# Side-chain changes in a nanobody against a thioredoxin-like protein

The target is Thioredoxin-like fold domain-containing protein.

Target sequence: MNIKVLGGGCKSCEALLASAKEAVAKKGIDAEIEYITDMEKIMGFGVMSMPALLIDGKVVSAGKVLKAKDVEKLL

Starting nanobody, numbered sequentially rather than by an antibody scheme: QLQLVESGGGLVQAGGSMRLSCAASRNISGDLVGWHRQAPGKQRELVAKIHGGRTSSADSVKGRFTISRDNTKNTVYLQMNSLKVEDTAVYYCAALSDYNFQFYWGQGTQVTVSS

Predicted structure:
Amino acid sequence: MNIKVLGGGCKSCEALLASAKEAVAKKGIDAEIEYITDMEKIMGFGVMSMPALLIDGKVVSAGKVLKAKDVEKLL
Amino acid sequence: QLQLVESGGGLVQAGGSMRLSCAASRNISGDLVGWHRQAPGKQRELVAKIHGGRTSSADSVKGRFTISRDNTKNTVYLQMNSLKVEDTAVYYCAALSDYNFQFYWGQGTQVTVSS
């Protein structure tokens, strides 16, 4: 499972990353988590807003800072 | 804080050319600006982007589409040449603001390529 967090290094972006890490740990899933801050890579994903969460290439959340329990529901 | 308005779309014959414009409400010379397109029933895809003096285009349109910018008019252009029926889509201008890392999107302009 591949998880991408798209963000520019802001507090909200880091909070989403932390929620994703916590959710993966709680679920015990073998997942790779990437934090992508490169604006040119981010433009290619075409998300509606930031921060964004992608699971296996699919945008599952945009413009929201999900809590870990919310991320768990998406795993 | 940023408004983007696309224009220049319409009906064009295959093999023809068309230039799209994206007018911004402020200076966007520092922003990453891209053109995306979405055909019916398909996912939106990036076709070209410009950041500073660097430009790039997707493999599907390489050699046919060119992105450019006029900073005196706060406008980004997409020159589309050798148009094909599969280029039919709604074209959206997007900007990714360096200030707050937010995406801004225009409302889109329809491009229809007829055979």
């Amino acid at each position: 499972m591949n998880i991408k967090v798209l963000g520019g290094g802001c507090k909200s972006c880091e909070a989403l990353l932390a929620s994703a890490k916590e959710a993966v740990a709680k679920k015990g899933i073998d997942a790779e988590i990437e934090y992508i801050t490169d604006m040119e890579k981010i433009m290619g994903f075409g998300v509606m807003s930031m921060p964004a969460l992608l699971i296996d290439g699919k945008v599952v959340s945009a413009g929201k800072v999900l809590k870990a329990k919310d991320v768990e529901k998406l795993l | 804080q940023l408004q983007l308005v696309e224009s220049g779309g319409g009906l064009v014959q295959a093999g023809g050319s068309m230039r799209l414009s994206c007018a911004a409400s402020r200076n966007i010379s520092g922003d990453l600006v891209g053109w995306h397109r979405q055909a019916p029933g398909k996912q939106r895809e990036l076709v070209a982007k410009i950041h500073g003096g660097r430009t790039s285009s997707a493999d599907s349109v390489k050699g046919r589409f060119t992105i450019s910018r006029d900073n005196t008019k706060n406008t980004v252009y997409l020159q589309m040449n050798s148009l094909k029926v599969e280029d039919t889509a709604v074209y959206y201008c997007a900007a990714l603001s360096d200030y707050n890392f937010q995406f801004y999107w225009g409302q889109g302009t329809q491009v229809t390529v007829s055979s």

Every structure and binding effect described here is a computed prediction, not a measurement.

## 1. Leucine 96 to phenylalanine

Is changing the binder's leucine 96 to phenylalanine a gain or a loss for binding?

Seemingly neither; the prediction is a wash. In CDR3, Leu96 rests against target Met39 and Ile42, while the ring keeps Met39 and exchanges Ile42 for Met50. Nearby contacts both form and break, so the effects may cancel. The starting design remains the running best.

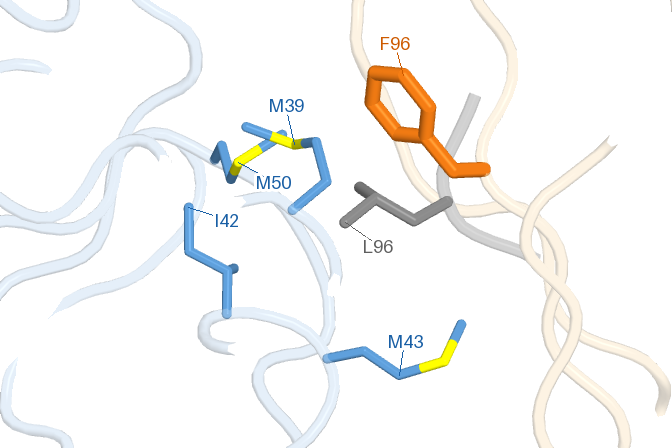
Leucine 96 to phenylalanine, with the old side chain in gray, the new one in orange, and target Met39, Ile42, Met43 and Met50 in blue. Each close-up shows one of several predicted models, with close polar atoms joined by dashes; the text goes by what most predictions agree on, which may be fewer bonds.

## 2. Valine 33 to isoleucine

The valine 33 to isoleucine variant binds better than the running best: agree or disagree?

Disagree; it is predicted to be about equal. Either side chain at this CDR1 position only grazes target Met43, so the extra carbon appears to add little. Valine stays.

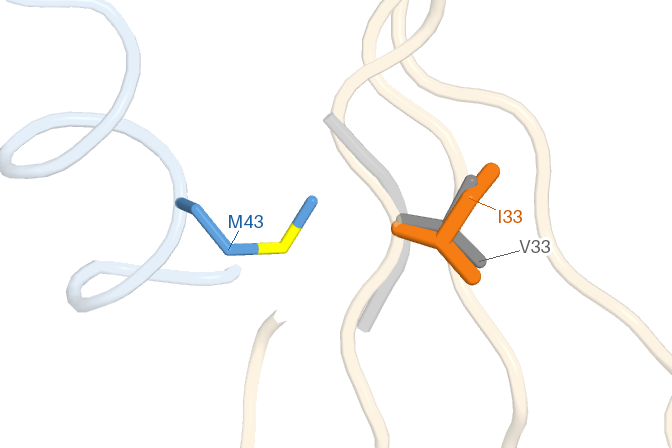
Valine 33 to isoleucine, beside target Met43.

## 3. Lysine 49 to glutamate

With lysine 49 changed to glutamate, would the binder hold the target more firmly?

No, it is modelled to hold about as firmly as before. Lys49, in CDR2, forms a salt bridge with target Glu40 and a hydrogen bond to its backbone. Glutamate replaces these with a like charge near Glu40, which would normally be unfavorable. New packing between binder Ala94 and target Met43 may compensate, or the lysine's bonds may be worth little. Lysine stays.

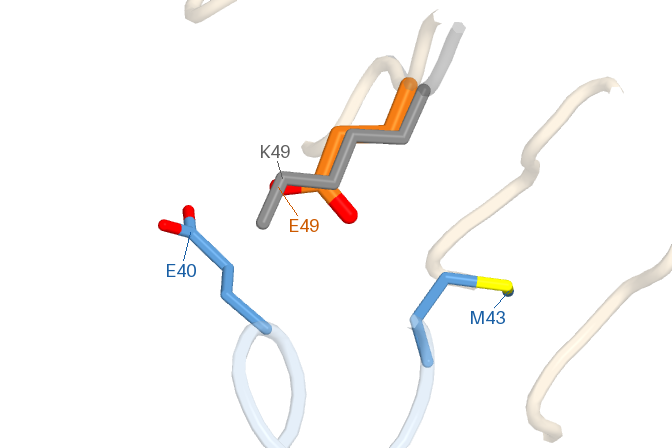
Lysine 49 to glutamate, with target Glu40 and Met43.

## 4. Leucine 32 to lysine

Does leucine 32 to lysine help, hurt or make no difference?

It hurts predicted binding. Leu32, in CDR1, lies against target Met39, Glu40 and Met43, and the lysine variant has no reliable placement on the target. Although Glu40 offers an opposite charge, a long, charged side chain probably suits the flanking methionines poorly. The change is dropped.

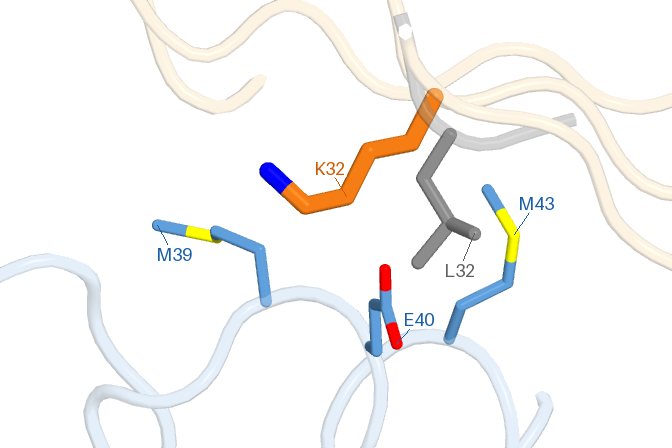
Leucine 32 to lysine, with target Met39, Glu40 and Met43.

## 5. Glycine 34 to asparagine

Would you call glycine 34 to asparagine a gain or a loss?

A loss, by the prediction. Gly34, in CDR1, just brushes target Met43. With asparagine the bound arrangement is uncertain, so no particular contact explains the result, though there may be too little room for a polar side chain here. Glycine stays.

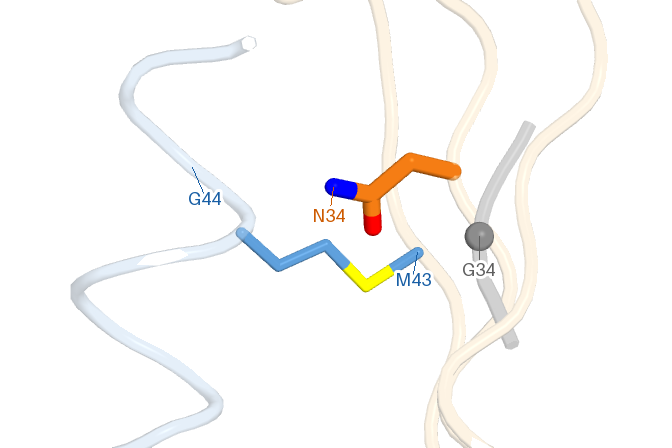
Glycine 34 to asparagine, near target Met43 and Gly44.

## 6. Histidine 51 to aspartate

Changing histidine 51 to aspartate improves on the running best: agree or disagree?

Disagree; computed binding is worse. His51, in CDR2, hydrogen-bonds to target Glu40, and the variant yields no dependable model of the complex. A charged aspartate side chain cannot donate that bond and would likely repel the glutamate. Histidine stays.

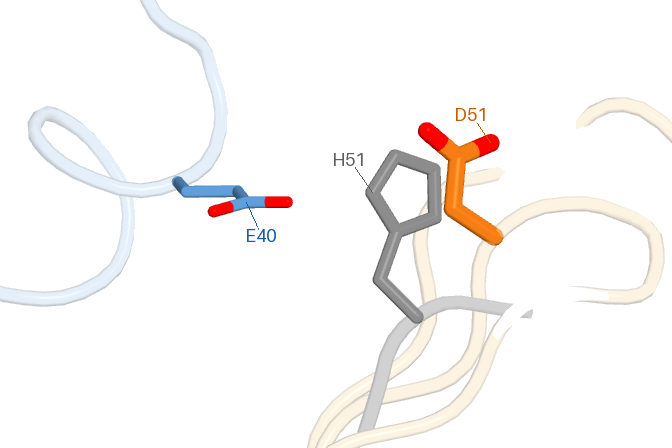
Histidine 51 to aspartate, beside target Glu40.

## 7. Lysine 49 to asparagine

Would changing lysine 49 to asparagine give the binder a firmer hold?

No, the expected hold is about the same. Asparagine gives up the salt bridge and backbone hydrogen bond with target Glu40 and only skims target Met43. Together with the glutamate variant, this suggests that the binder depends little on a positive charge at position 49. The running best is unchanged.

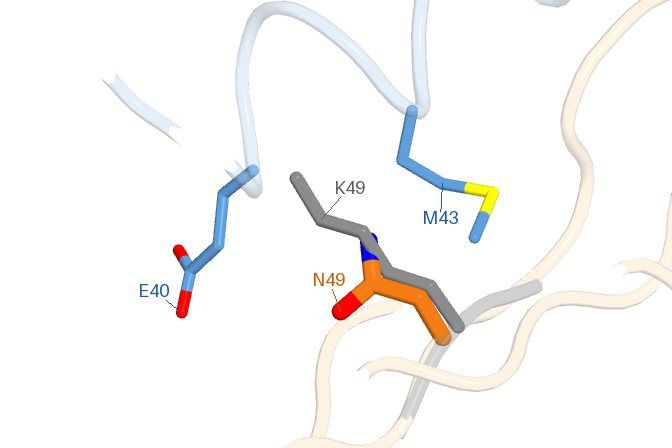
Lysine 49 to asparagine, with target Glu40 and Met43.

## 8. Phenylalanine 103 to serine

How would you rate phenylalanine 103 to serine: helpful, harmful or neutral?

Harmful to predicted binding. Phe103, in CDR3, sits against a nonpolar patch made of target Ile42, Met43, Val47 and Met50. The serine variant cannot be placed with confidence, plausibly because a small polar side chain leaves that patch poorly covered. Serine is not adopted.

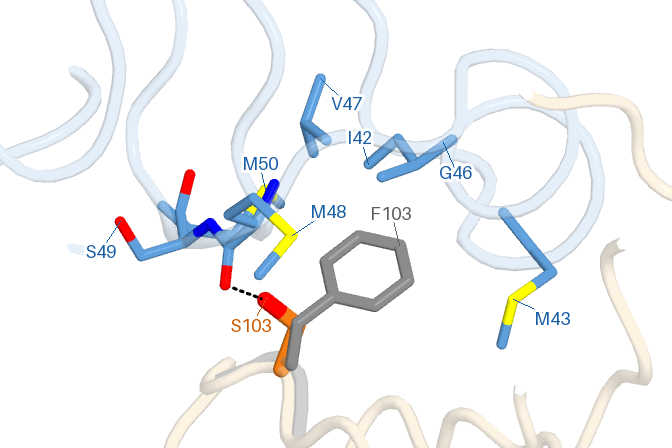
Phenylalanine 103 to serine, with target residues including Ile42, Met43, Val47 and Met50.

## 9. Phenylalanine 103 to methionine

Is phenylalanine 103 to methionine a gain or a loss, in your view?

Seemingly a gain in modelled binding. Methionine keeps the ring's contact with target Met43, leaves Ile42, Val47 and Met50, and reaches Met48. Binder Ala94 also settles against target Met43, and binder Lys49 against target Glu40. A flexible, nonpolar chain may let the surfaces fit more closely while supplying the greasy character that serine lacks. This variant becomes the running best.

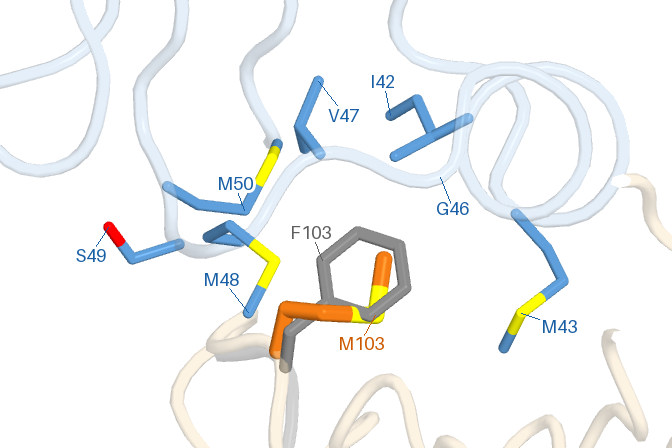
Phenylalanine 103 to methionine, with target residues including Ile42, Met43, Val47, Met48 and Met50.

## 10. Leucine 32 to tyrosine

The leucine 32 to tyrosine variant is a better binder than the running best: agree or disagree?

Disagree; it is predicted to bind far worse. Leucine's packing against target Met39, Glu40 and Met43 gives way to a complex too uncertain to interpret. The large, rigid ring probably crowds this site, and excess length could also have counted against lysine. Tyrosine is discarded.

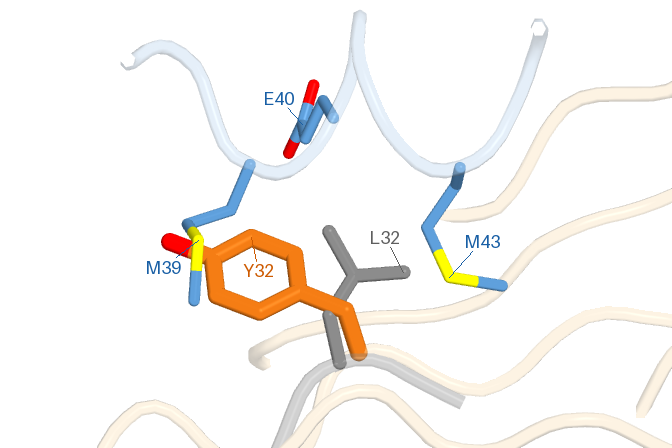
Leucine 32 to tyrosine, with target Met39, Glu40 and Met43.

## 11. Leucine 32 to valine

With leucine 32 changed to valine, would the binder grip more firmly?

Yes, more firmly, as computed. Valine still meets target Met39, Glu40 and Met43. Binder His51 gains packing and a hydrogen bond with Glu40, while binder Lys49 trades its salt bridge for a bond to that residue's backbone; these hydrogen bonds also appear in the starting design. The shorter side chain may let CDR2 sit more favorably against Glu40. Val32 joins Met103 in the running best.

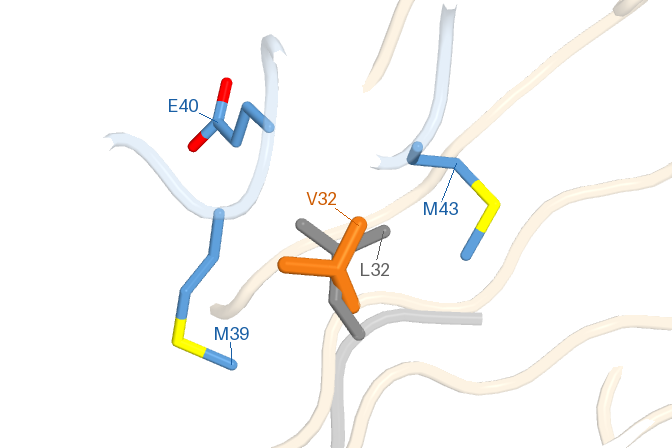
Leucine 32 to valine, with target Met39, Glu40 and Met43.

## 12. Glycine 53 to threonine

Does glycine 53 to threonine help, hurt or leave binding alone?

The predicted effect is neutral. Neither residue at this CDR2 position makes lasting contact with the target, which probably explains why the added side chain is tolerated. Glycine stays.

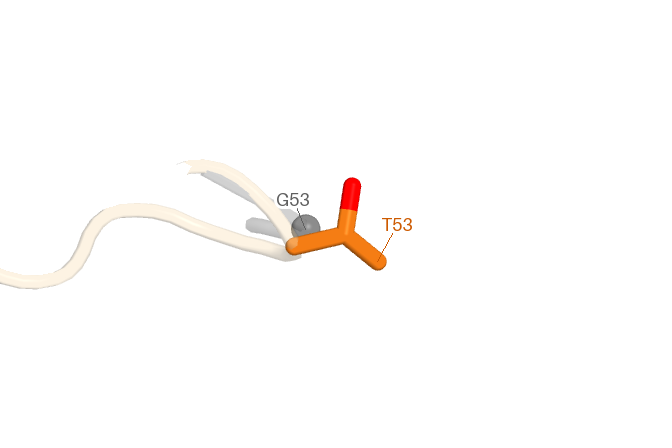
Glycine 53 to threonine, with no target residue close enough to be drawn.

## 13. Glycine 30 to aspartate

Does glycine 30 to aspartate bring a gain or a loss?

Seemingly neither; modelled binding hardly moves. This CDR1 position has no consistent partner on the target before or after, so the new charge appears to have little to act on. The change is not kept.

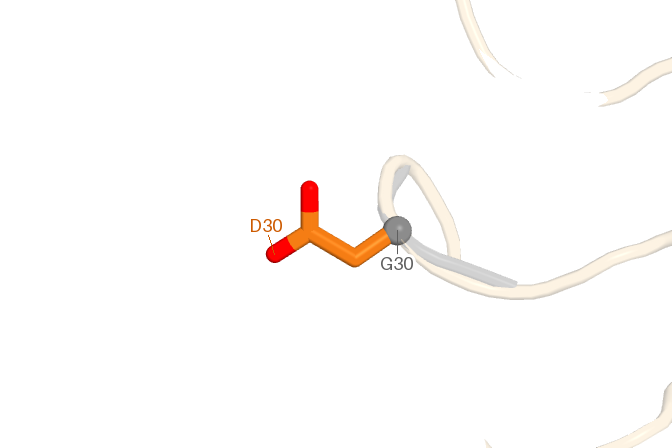
Glycine 30 to aspartate, with no target residue near enough to show.

## 14. Aspartate 98 to lysine

Changing aspartate 98 to lysine makes a better binder: agree or disagree?

Agree, it is predicted to bind better. Asp98, in CDR3, leans on target Met39, whereas lysine makes only glancing contact, and binder Met103 loses its packing with target Met48. These contacts do not explain the gain. A longer-range effect of reversing the charge is possible but unproven. Lys98 is carried forward with Val32 and Met103.

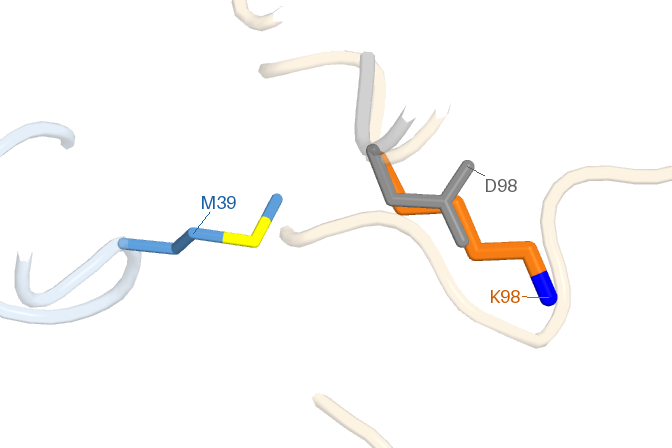
Aspartate 98 to lysine, beside target Met39.

## 15. Arginine 54 to asparagine

Would arginine 54 to asparagine tighten the binder's hold?

No, the computed hold is much as before. Arg54, in CDR2, forms a salt bridge with target Glu40, which asparagine scarcely reaches. Binder Lys49 also shifts from bonding with the Glu40 backbone to simply resting against that residue. The bridge seems dispensable, perhaps because water competes for the charges. Arginine stays.

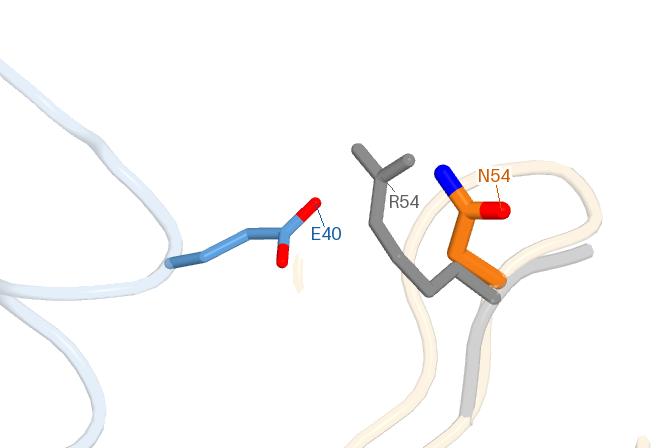
Arginine 54 to asparagine, beside target Glu40.

## 16. Histidine 51 to valine

Is histidine 51 to valine helpful, harmful or neutral?

Harmful, according to the prediction. Valine still lies against target Glu40 but loses histidine's hydrogen bond. Packing also disappears between binder His36 and target Gly46 and between binder Gln102 and target Ser49, although binder Met103 regains target Met48. Since aspartate also fares worse, position 51 appears to benefit from a hydrogen-bond donor. Histidine stays.

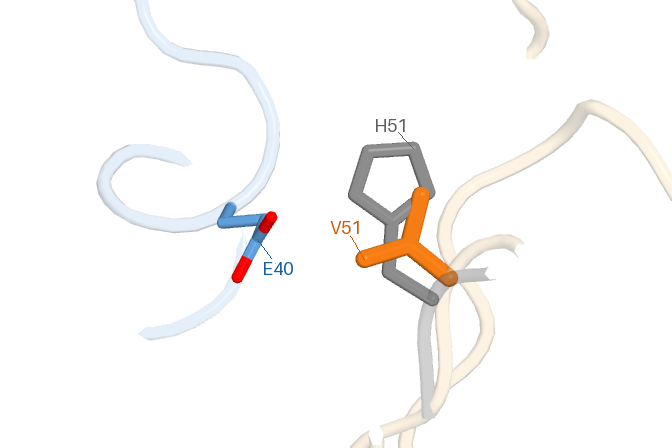
Histidine 51 to valine, beside target Glu40.

## 17. Valine 32 to leucine

Would you expect a gain or a loss from valine 32 to leucine?

A loss in predicted binding. Both side chains contact target Met39, Glu40 and Met43, but with leucine, binder His51 loses its hydrogen bond and packing with Glu40. Binder Lys49 exchanges its backbone bond for a salt bridge and packing with the same residue. This largely reverses variant 11, supporting the idea that size at position 32 affects how CDR2 meets the target. Valine stays.

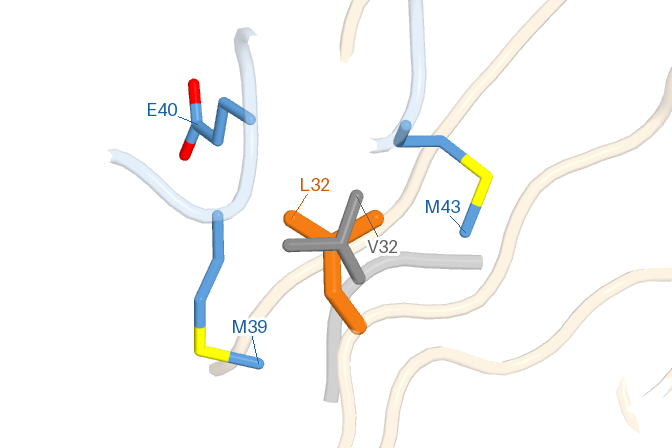
Valine 32 to leucine, with target Met39, Glu40 and Met43.

## The resulting design

The best design overall is variant 14: QLQLVESGGGLVQAGGSMRLSCAASRNISGDVVGWHRQAPGKQRELVAKIHGGRTSSADSVKGRFTISRDNTKNTVYLQMNSLKVEDTAVYYCAALSKYNFQMYWGQGTQVTVSS

It combines leucine 32 to valine, aspartate 98 to lysine and phenylalanine 103 to methionine. It is predicted to bind far better than the starting nanobody, and its interface is modelled with confidence.

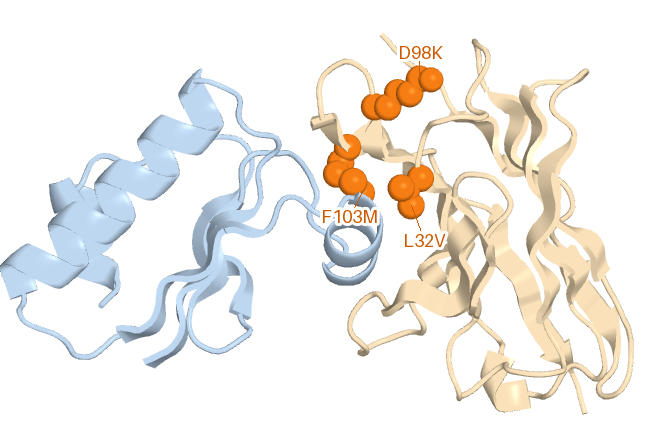
The whole final complex, with the target in pale blue, the binder in pale orange, and the changed side chains Val32, Lys98 and Met103 as orange spheres.

## What this target wants from a binder

The predictions favor well-fitted nonpolar side chains over the target's methionine-rich surface. Target Met43 is central, surrounded by binder residues including Val32, His36, Leu46, Ala94 and Met103. Compact valine is preferred at binder position 32, and flexible methionine at 103. Position 96, against target Met39, accepts leucine or phenylalanine.

Around target Glu40, the predictions favor keeping the hydrogen bond from binder His51, while the salt bridges from Lys49 or Arg54 can each be lost at little cost. Lysine is favored over aspartate at binder position 98, for reasons the contacts leave open.

Binder His36, Gln102 and Trp105 hydrogen-bond to the backbone of target Met43, Met50 and Val47, respectively, and binder Phe101 covers target Gly7, Gly8 and Met39. No variant changes these positions, so their preferences are untested.

In the binder, the predictions argue against lysine and especially tyrosine at 32, asparagine in place of Gly34, aspartate or valine at 51, and small, polar serine at 103.